# Side-chain replacements in a nanobody against a bacterial FHA domain-containing protein

The target was a bacterial FHA domain-containing protein, possibly a single domain of it: MEIIAYVRSVNGVEIEVAAERWAHVVEAHDYMSGNLDMVLETVAEPDFVARGRRGELLAVRLFEKTNISRKHCVVVYREEEKRGFVITAFMTSRADKIRRRGIVWERKN

The starting binder was this nanobody, numbered sequentially rather than by an antibody scheme: QVQLQESGGGLVQAGGSLRLSCKASGIILSKYQTTWYRQAPGKERELVALISPGGNTRTVDSVKGRFTISRDNVQNTVYLEMNNLKPEDTAVYYCNAAGPISRVEYWGQGTQVTVSS

Computed backbone of the complex, before any changes:
């Protein structure tokens, strides 16, 4: 398994991005092509992190300007004890729906 | 040459307070995820609190509400404010600076905190 990037989460856990997972992200969401840095920034410095239904985490960050428009980036990832991995990533205009899943971490002003 | 220098440890009575400092030279801490770890005798090193380059913080449940991490960018220093100290907080406390996107990592030498009952 080839790992193309690493990023530390808000919990200090090293999250891996596998080449295969990134290929899946771009295949499923073609506008994500060229946006790996956005994914890494979202995991490292989210606006909030929500929980998923199967133990995954959703890091969410607003980007005022993207290759599409003003969007939130959402990164779905899993933390295991000392490491984790990205499952998928996409952009959305409906971060409010993700917020309703339950917040486990949120940026403080 | 990169150095992280911890200070502020010592002996304190239970219920007391200490402020630890981690002063950096050779790097700018606001570009790193800075973490306080601690290691008690016979225990594995454990994460206590961290602060991101953007200033976002995380504190483990066992010290939540008692410990606060912060950063002074002018002094290039990260702090751990420790209040209501308990004997179980006794440990060597280590400062760690790690790149959030790279695997570059630096450690201080540690400072002893001893909480007597």

Every structure and binding effect described here was predicted by computation, not measured.

## The CDR1 and CDR2 contacts and the edge of CDR3

The first step, Q33→L/S52→D in the binder, appeared severely detrimental to predicted binding. In the starting design, Q33 of CDR1 lay against target R8 and hydrogen-bonded to the backbone of target S9, while S52 of CDR2 hydrogen-bonded to target E45. The variant could not be placed reliably on the target. A leucine side chain cannot form hydrogen bonds, and aspartate would bring a negative charge near a glutamate, so either replacement might have been responsible.

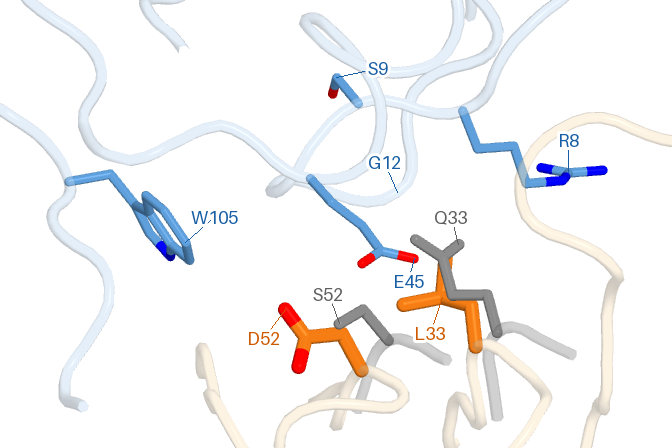
Binder Q33→L/S52→D, with old side chains in gray, new ones in orange, and target R8, S9, G12, E45 and W105 in blue. Dashes in these pictures mark polar contacts in a single prediction; the text follows the consensus of the predictions, so the two can differ.

When L50→H was compared with the best design so far, still the starting sequence, the predicted advantage lay heavily with the start. Binder L50 had rested against N11 in a target loop, and with histidine no dependable binding arrangement emerged. A rigid, polar ring may have been a poor substitute for an aliphatic side chain beside this loop.

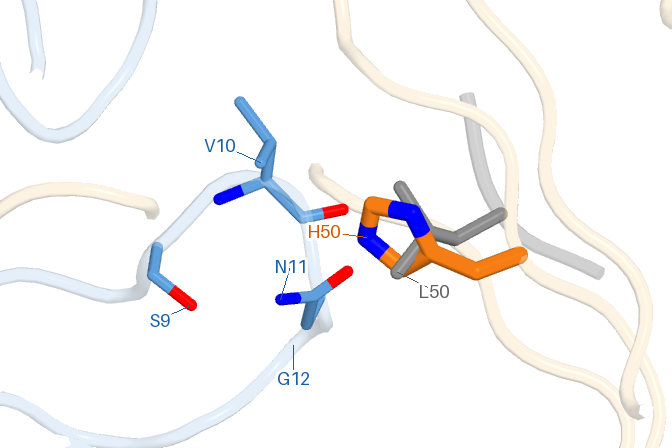
Binder L50→H beside target S9, V10, N11 and G12.

The computed effect of L50→F/E105→R on binding, judged against the starting design, was a large reduction. The first replacement put a bulkier ring where leucine had met target N11, and the second reversed the charge of a CDR3 residue that only grazed target R8. The variant's position on the target was uncertain. Crowding at the loop and repulsion between arginines were both plausible, but their contributions could not be separated.

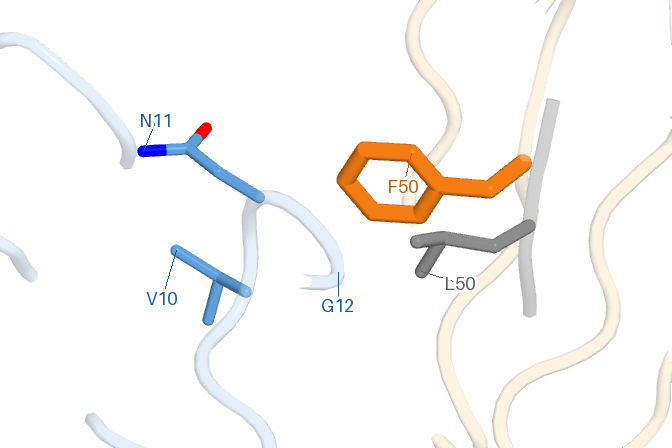
Binder L50→F with target V10, N11 and G12.

R58→D was examined next, and predicted binding was greatly diminished by it. Binder R58 had both hydrogen-bonded to target N11 and lain against it, whereas the aspartate variant gave no trustworthy complex. A carboxylate may have been unsuitable because it cannot donate a hydrogen bond and offers little nonpolar surface in exchange.

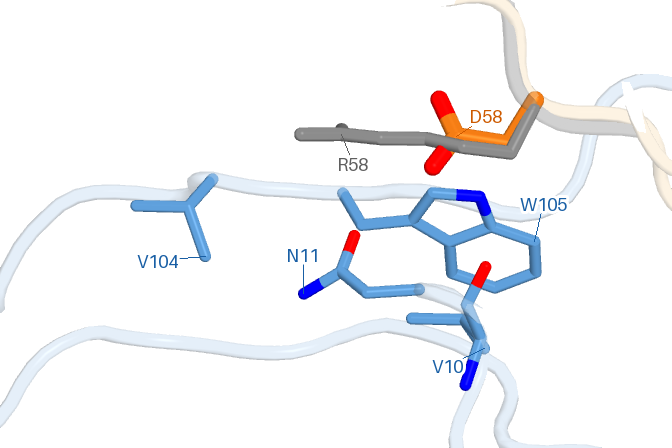
Binder R58→D, laid onto the earlier design's pose, with target V10, N11, V104 and W105.

E105→Q appeared strongly detrimental to modelled binding. Glutamine preserves the size of glutamate while removing its charge, yet the variant had no well-defined placement. A negative charge near target R8 may have mattered, which would also fit the earlier result with arginine here. However, the marginal contact made by binder E105 did not explain so large a loss.

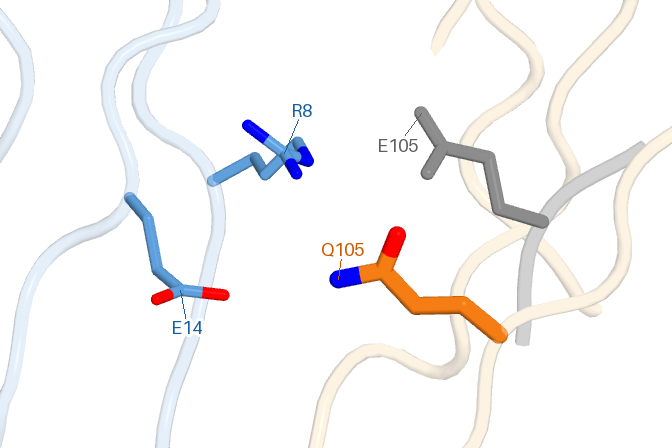
Binder E105→Q near target R8 and E14.

## CDR2 against target E45, N11 and W105

Between S52→D alone and the starting design, the prediction was roughly a tie. Unlike serine, binder D52 made no consistent contact with the target. Hydrogen bonds from binder G54 and N56 to target E45 also disappeared, as did that from the binder T57 backbone to target W105. In possible compensation, binder N56 bonded to the backbone of target K108, and binder E105 formed a salt bridge with target R8. The replacement was not kept, but its neutrality suggested that the loss in the first step came from Q33→L or from the combination.

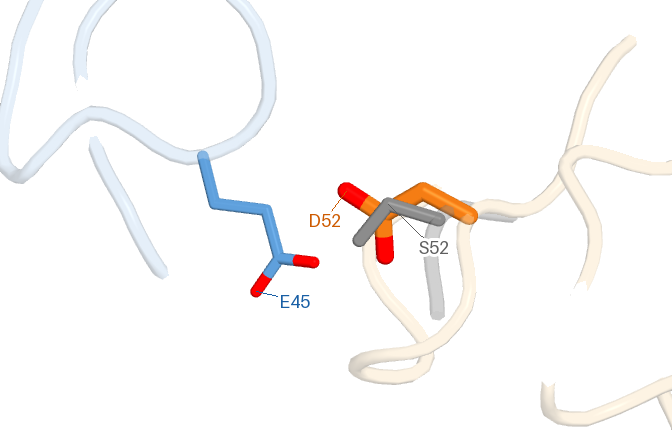
Binder S52→D beside target E45.

The effect of P53→V on predicted binding was a reduction. Binder P53 had only brushed target E45, whereas the backbone of V53 hydrogen-bonded to it. The salt bridge between binder E105 and target R8 appeared again, and the bond from binder T57 to target W105 was again lost. Proline restricts the backbone, and its influence on the shape of CDR2 may have been worth more than the new bonds.

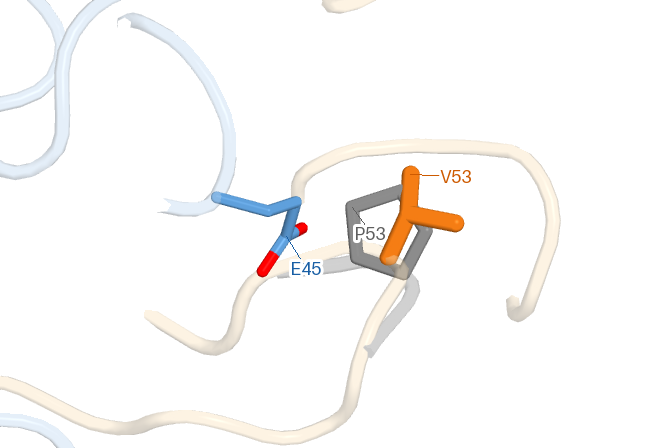
Binder P53→V beside target E45.

The next step examined R58→H, which diminished predicted binding. Histidine made only glancing contact with target V10 and N11, giving up the hydrogen bond and packing that arginine had made with N11. Binder T57 lost its bond to target W105, and new salt bridges from binder E44 to target K82 and from binder E105 to target R8 did not compensate. The ring probably fitted this loop less well than a flexible chain.

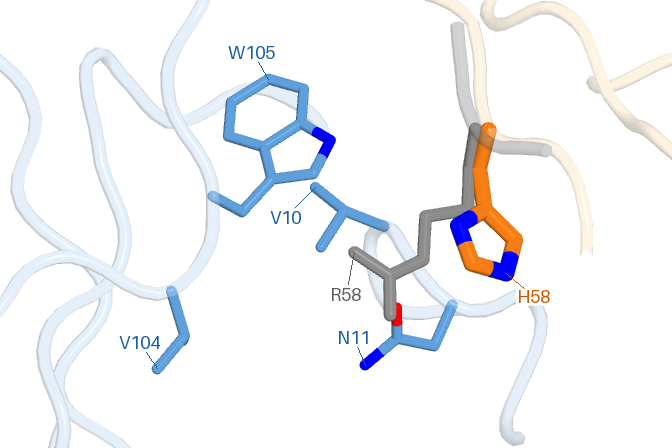
Binder R58→H with target V10, N11, V104 and W105.

N56→Y appeared highly detrimental to computed binding. Binder N56 had hydrogen-bonded to target E45 while sitting against target W105 and R107. No credible complex was obtained with tyrosine, which may have been too large for that space and unable to reproduce the bonding geometry of the amide. The starting sequence remained the best design so far.

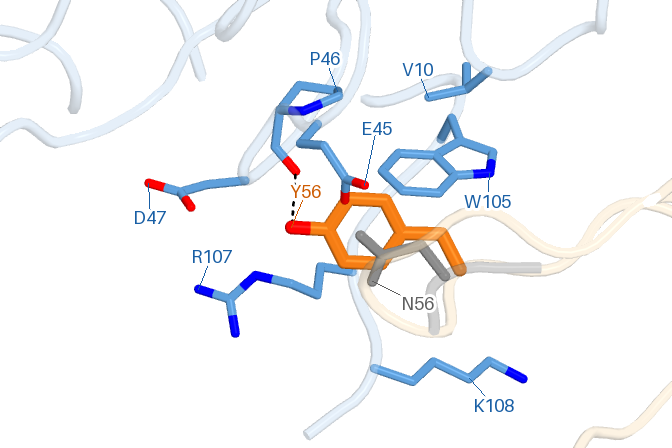
Binder N56→Y among target V10, E45, P46, D47, W105, R107 and K108.

In the comparison of S52→T with the starting design, a large predicted advantage went to the variant. Threonine retained the hydrogen bond to target E45 and also packed against that residue. Its extra methyl group plausibly improved the fit while leaving the hydroxyl available for bonding. Elsewhere, binder R103 came close to the like-charged target R83, which did not prevent the gain. The T52 variant became the best design so far.

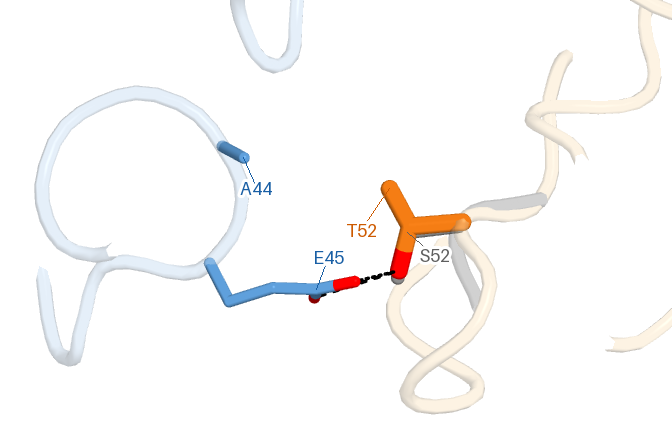
Binder S52→T with target A44 and E45.

## CDR3 and CDR1 along the target strands

The effect of P100→V on predicted binding, judged against the T52 design, was an improvement. The main-chain hydrogen bond between binder position 100 and target R8 persisted, and the backbone of binder G99 now bonded to R8 as well. Binder R103 gained packing against target E14 and a salt bridge with target E16, although binder I101 loosened its contact with target L40. Since the new contacts arose at nearby residues, removing proline may have let CDR3 settle better along the strand. V100 was carried forward with T52.

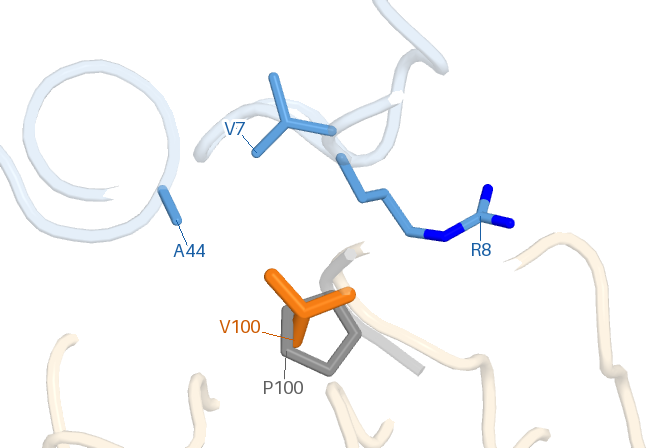
Binder P100→V with target V7, R8 and A44.

When Q33→L/G99→S was examined on this background, predicted binding was sharply diminished. Binder Q33 had engaged target R8 and S9, and binder G99 had bonded to target R8. Their replacements lay at a different patch, L33 skimming target D30 and S33, and S99 skimming target S33 and G34. Binder L50 lost its packing against target V10, and binder T52 and N56 lost their bonds to target E45, indicating that the whole nanobody had shifted. Both variants containing L33 thus fared badly, which suggested a role for the glutamine amide, although Q33→L was never tested alone.

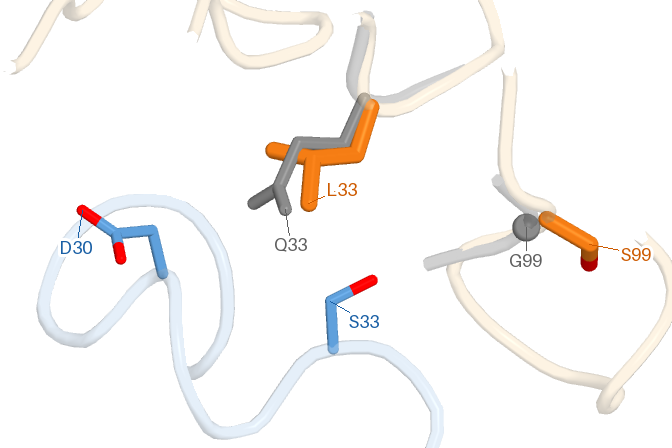
Binder Q33→L/G99→S, with the old binder laid onto the new pose, near target D30 and S33.

R103→K appeared essentially inconsequential for predicted binding and was not adopted. Arginine had hydrogen-bonded to target Y6, lain against target Y6 and E14, and formed salt bridges with target E14 and E16. Lysine retained only the packing against Y6 and the proximity to the positive target R83. The polar contacts may therefore have contributed little overall, as often happens where water competes for charged groups.

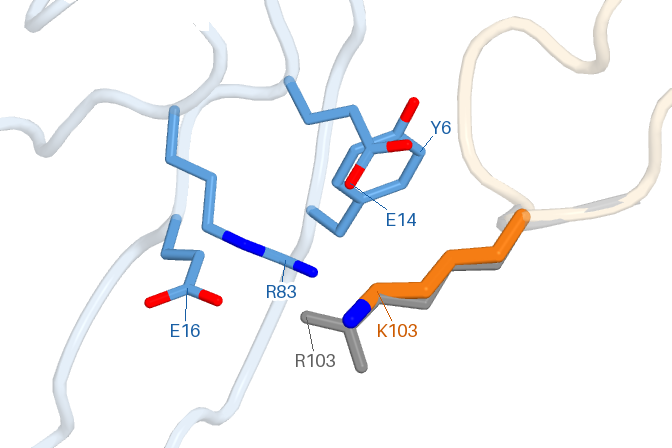
Binder R103→K with target Y6, E14, E16 and R83.

## The target's V10–N11 loop and the helix

Set against the best design so far, which carried T52 and V100, L50→T/P53→A was at a large predicted disadvantage. Binder L50 had fitted against target V10 and N11, whereas the shorter threonine scarcely reached V10, and binder R58 also lost its packing against N11. As with V53, the backbone of binder A53 bonded to target E45, binder E105 paired with target R8, and binder T57 lost its bond to target W105. This recurrence supported a structural role for proline, but the loss could not be apportioned between the replacements.

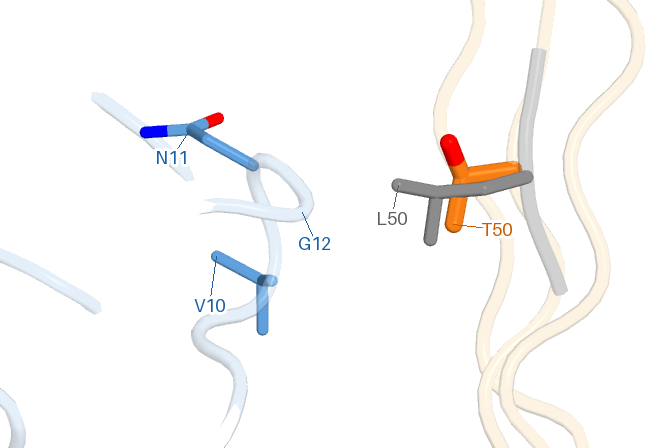
Binder L50→T with target V10, N11 and G12.

The computed effect of R58→L on binding was approximately neutral, and arginine was retained. Leucine gave up the hydrogen bond to target N11 but preserved close contact with target N11 and W105. On this background, neither positive charge nor that bond seemed essential as long as the side chain fitted snugly. This reading agreed with the earlier loss for histidine, which had made little contact.

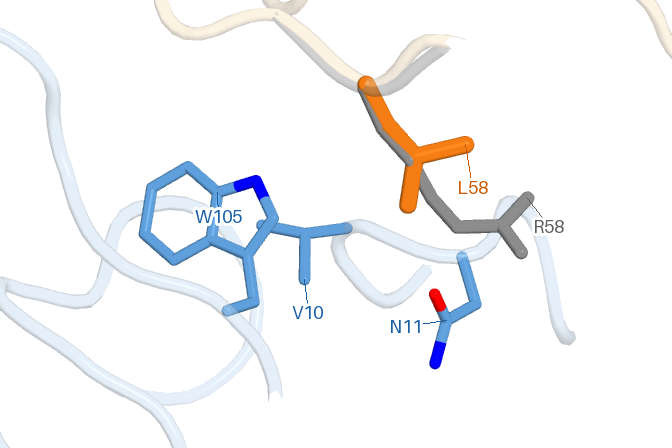
Binder R58→L with target V10, N11 and W105.

R58→N/I101→Y was then examined, and predicted binding was enhanced by it. Binder N58 hydrogen-bonded to target N11 and rested against target W105, as arginine had, and added a bond to the backbone of target V10, though it no longer packed against N11. Unlike aspartate, its neutral amide can donate hydrogen bonds. In CDR3, I101 had been only loosely in touch with target Y6, V7 and L40, whereas the larger Y101 lay against target V7 and the helix residues L40 and A44, a nonpolar patch suited to an aromatic ring. Either replacement or both could have produced the gain, and both were kept.

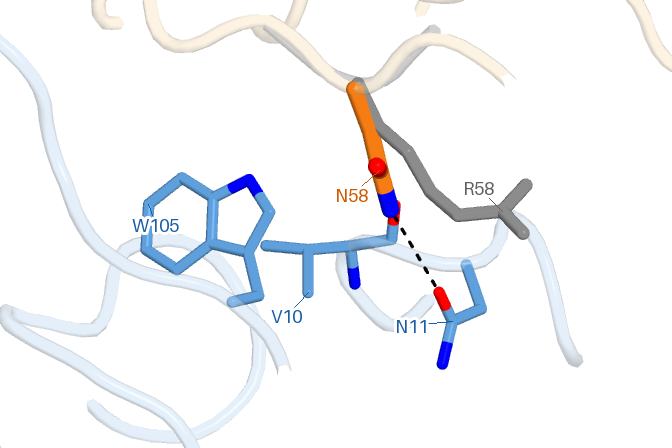
Binder R58→N with target V10, N11 and W105.

## The interface as a whole

The best design overall carried S52→T/R58→N/P100→V/I101→Y, had a confidently modelled interface, and was predicted to bind far better than the start. Its sequence was: QVQLQESGGGLVQAGGSLRLSCKASGIILSKYQTTWYRQAPGKERELVALITPGGNTNTVDSVKGRFTISRDNVQNTVYLEMNNLKPEDTAVYYCNAAGVYSRVEYWGQGTQVTVSS

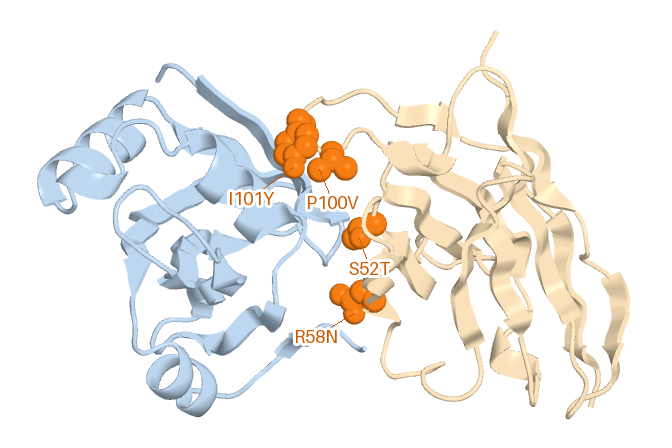
The final complex, with the target in pale blue, the binder in pale orange, and the side chains that differ from the start as orange spheres.

The predictions favored a binder that held target E45, W105 and the V10–N11 loop through CDR2. The clearest preference was for threonine at binder position 52, combining a hydrogen bond with close packing at E45, supported by the compact amide of N56 and the backbones of G54 and T57. Leucine at position 50 and proline at 53 were best left in place. Position 58 suited a side chain that stayed in close contact with target N11 and W105: arginine or leucine served, as did asparagine in the company of Y101.

Along the target strand bearing R8, the predictions favored retaining binder Q33, A98 and G99, with valine instead of proline at position 100 and backbone hydrogen bonds to R8. Tyrosine at 101 covered target V7, L40 and A44, although its benefit was not isolated. Position 103 accepted either arginine or lysine against target Y6, while glutamate was preferred at 105 despite its slight contact.

The predictions disfavored histidine at binder position 50, valine at 53, tyrosine at 56, aspartate or histidine at 58, and removal of the negative charge at 105. Leucine at 33, phenylalanine or threonine at 50, alanine at 53 and serine at 99 were suspect, but only on the evidence of paired replacements. Additional salt bridges were a poor guide to predicted binding, and no variant that gained them while losing CDR2 contacts came out ahead.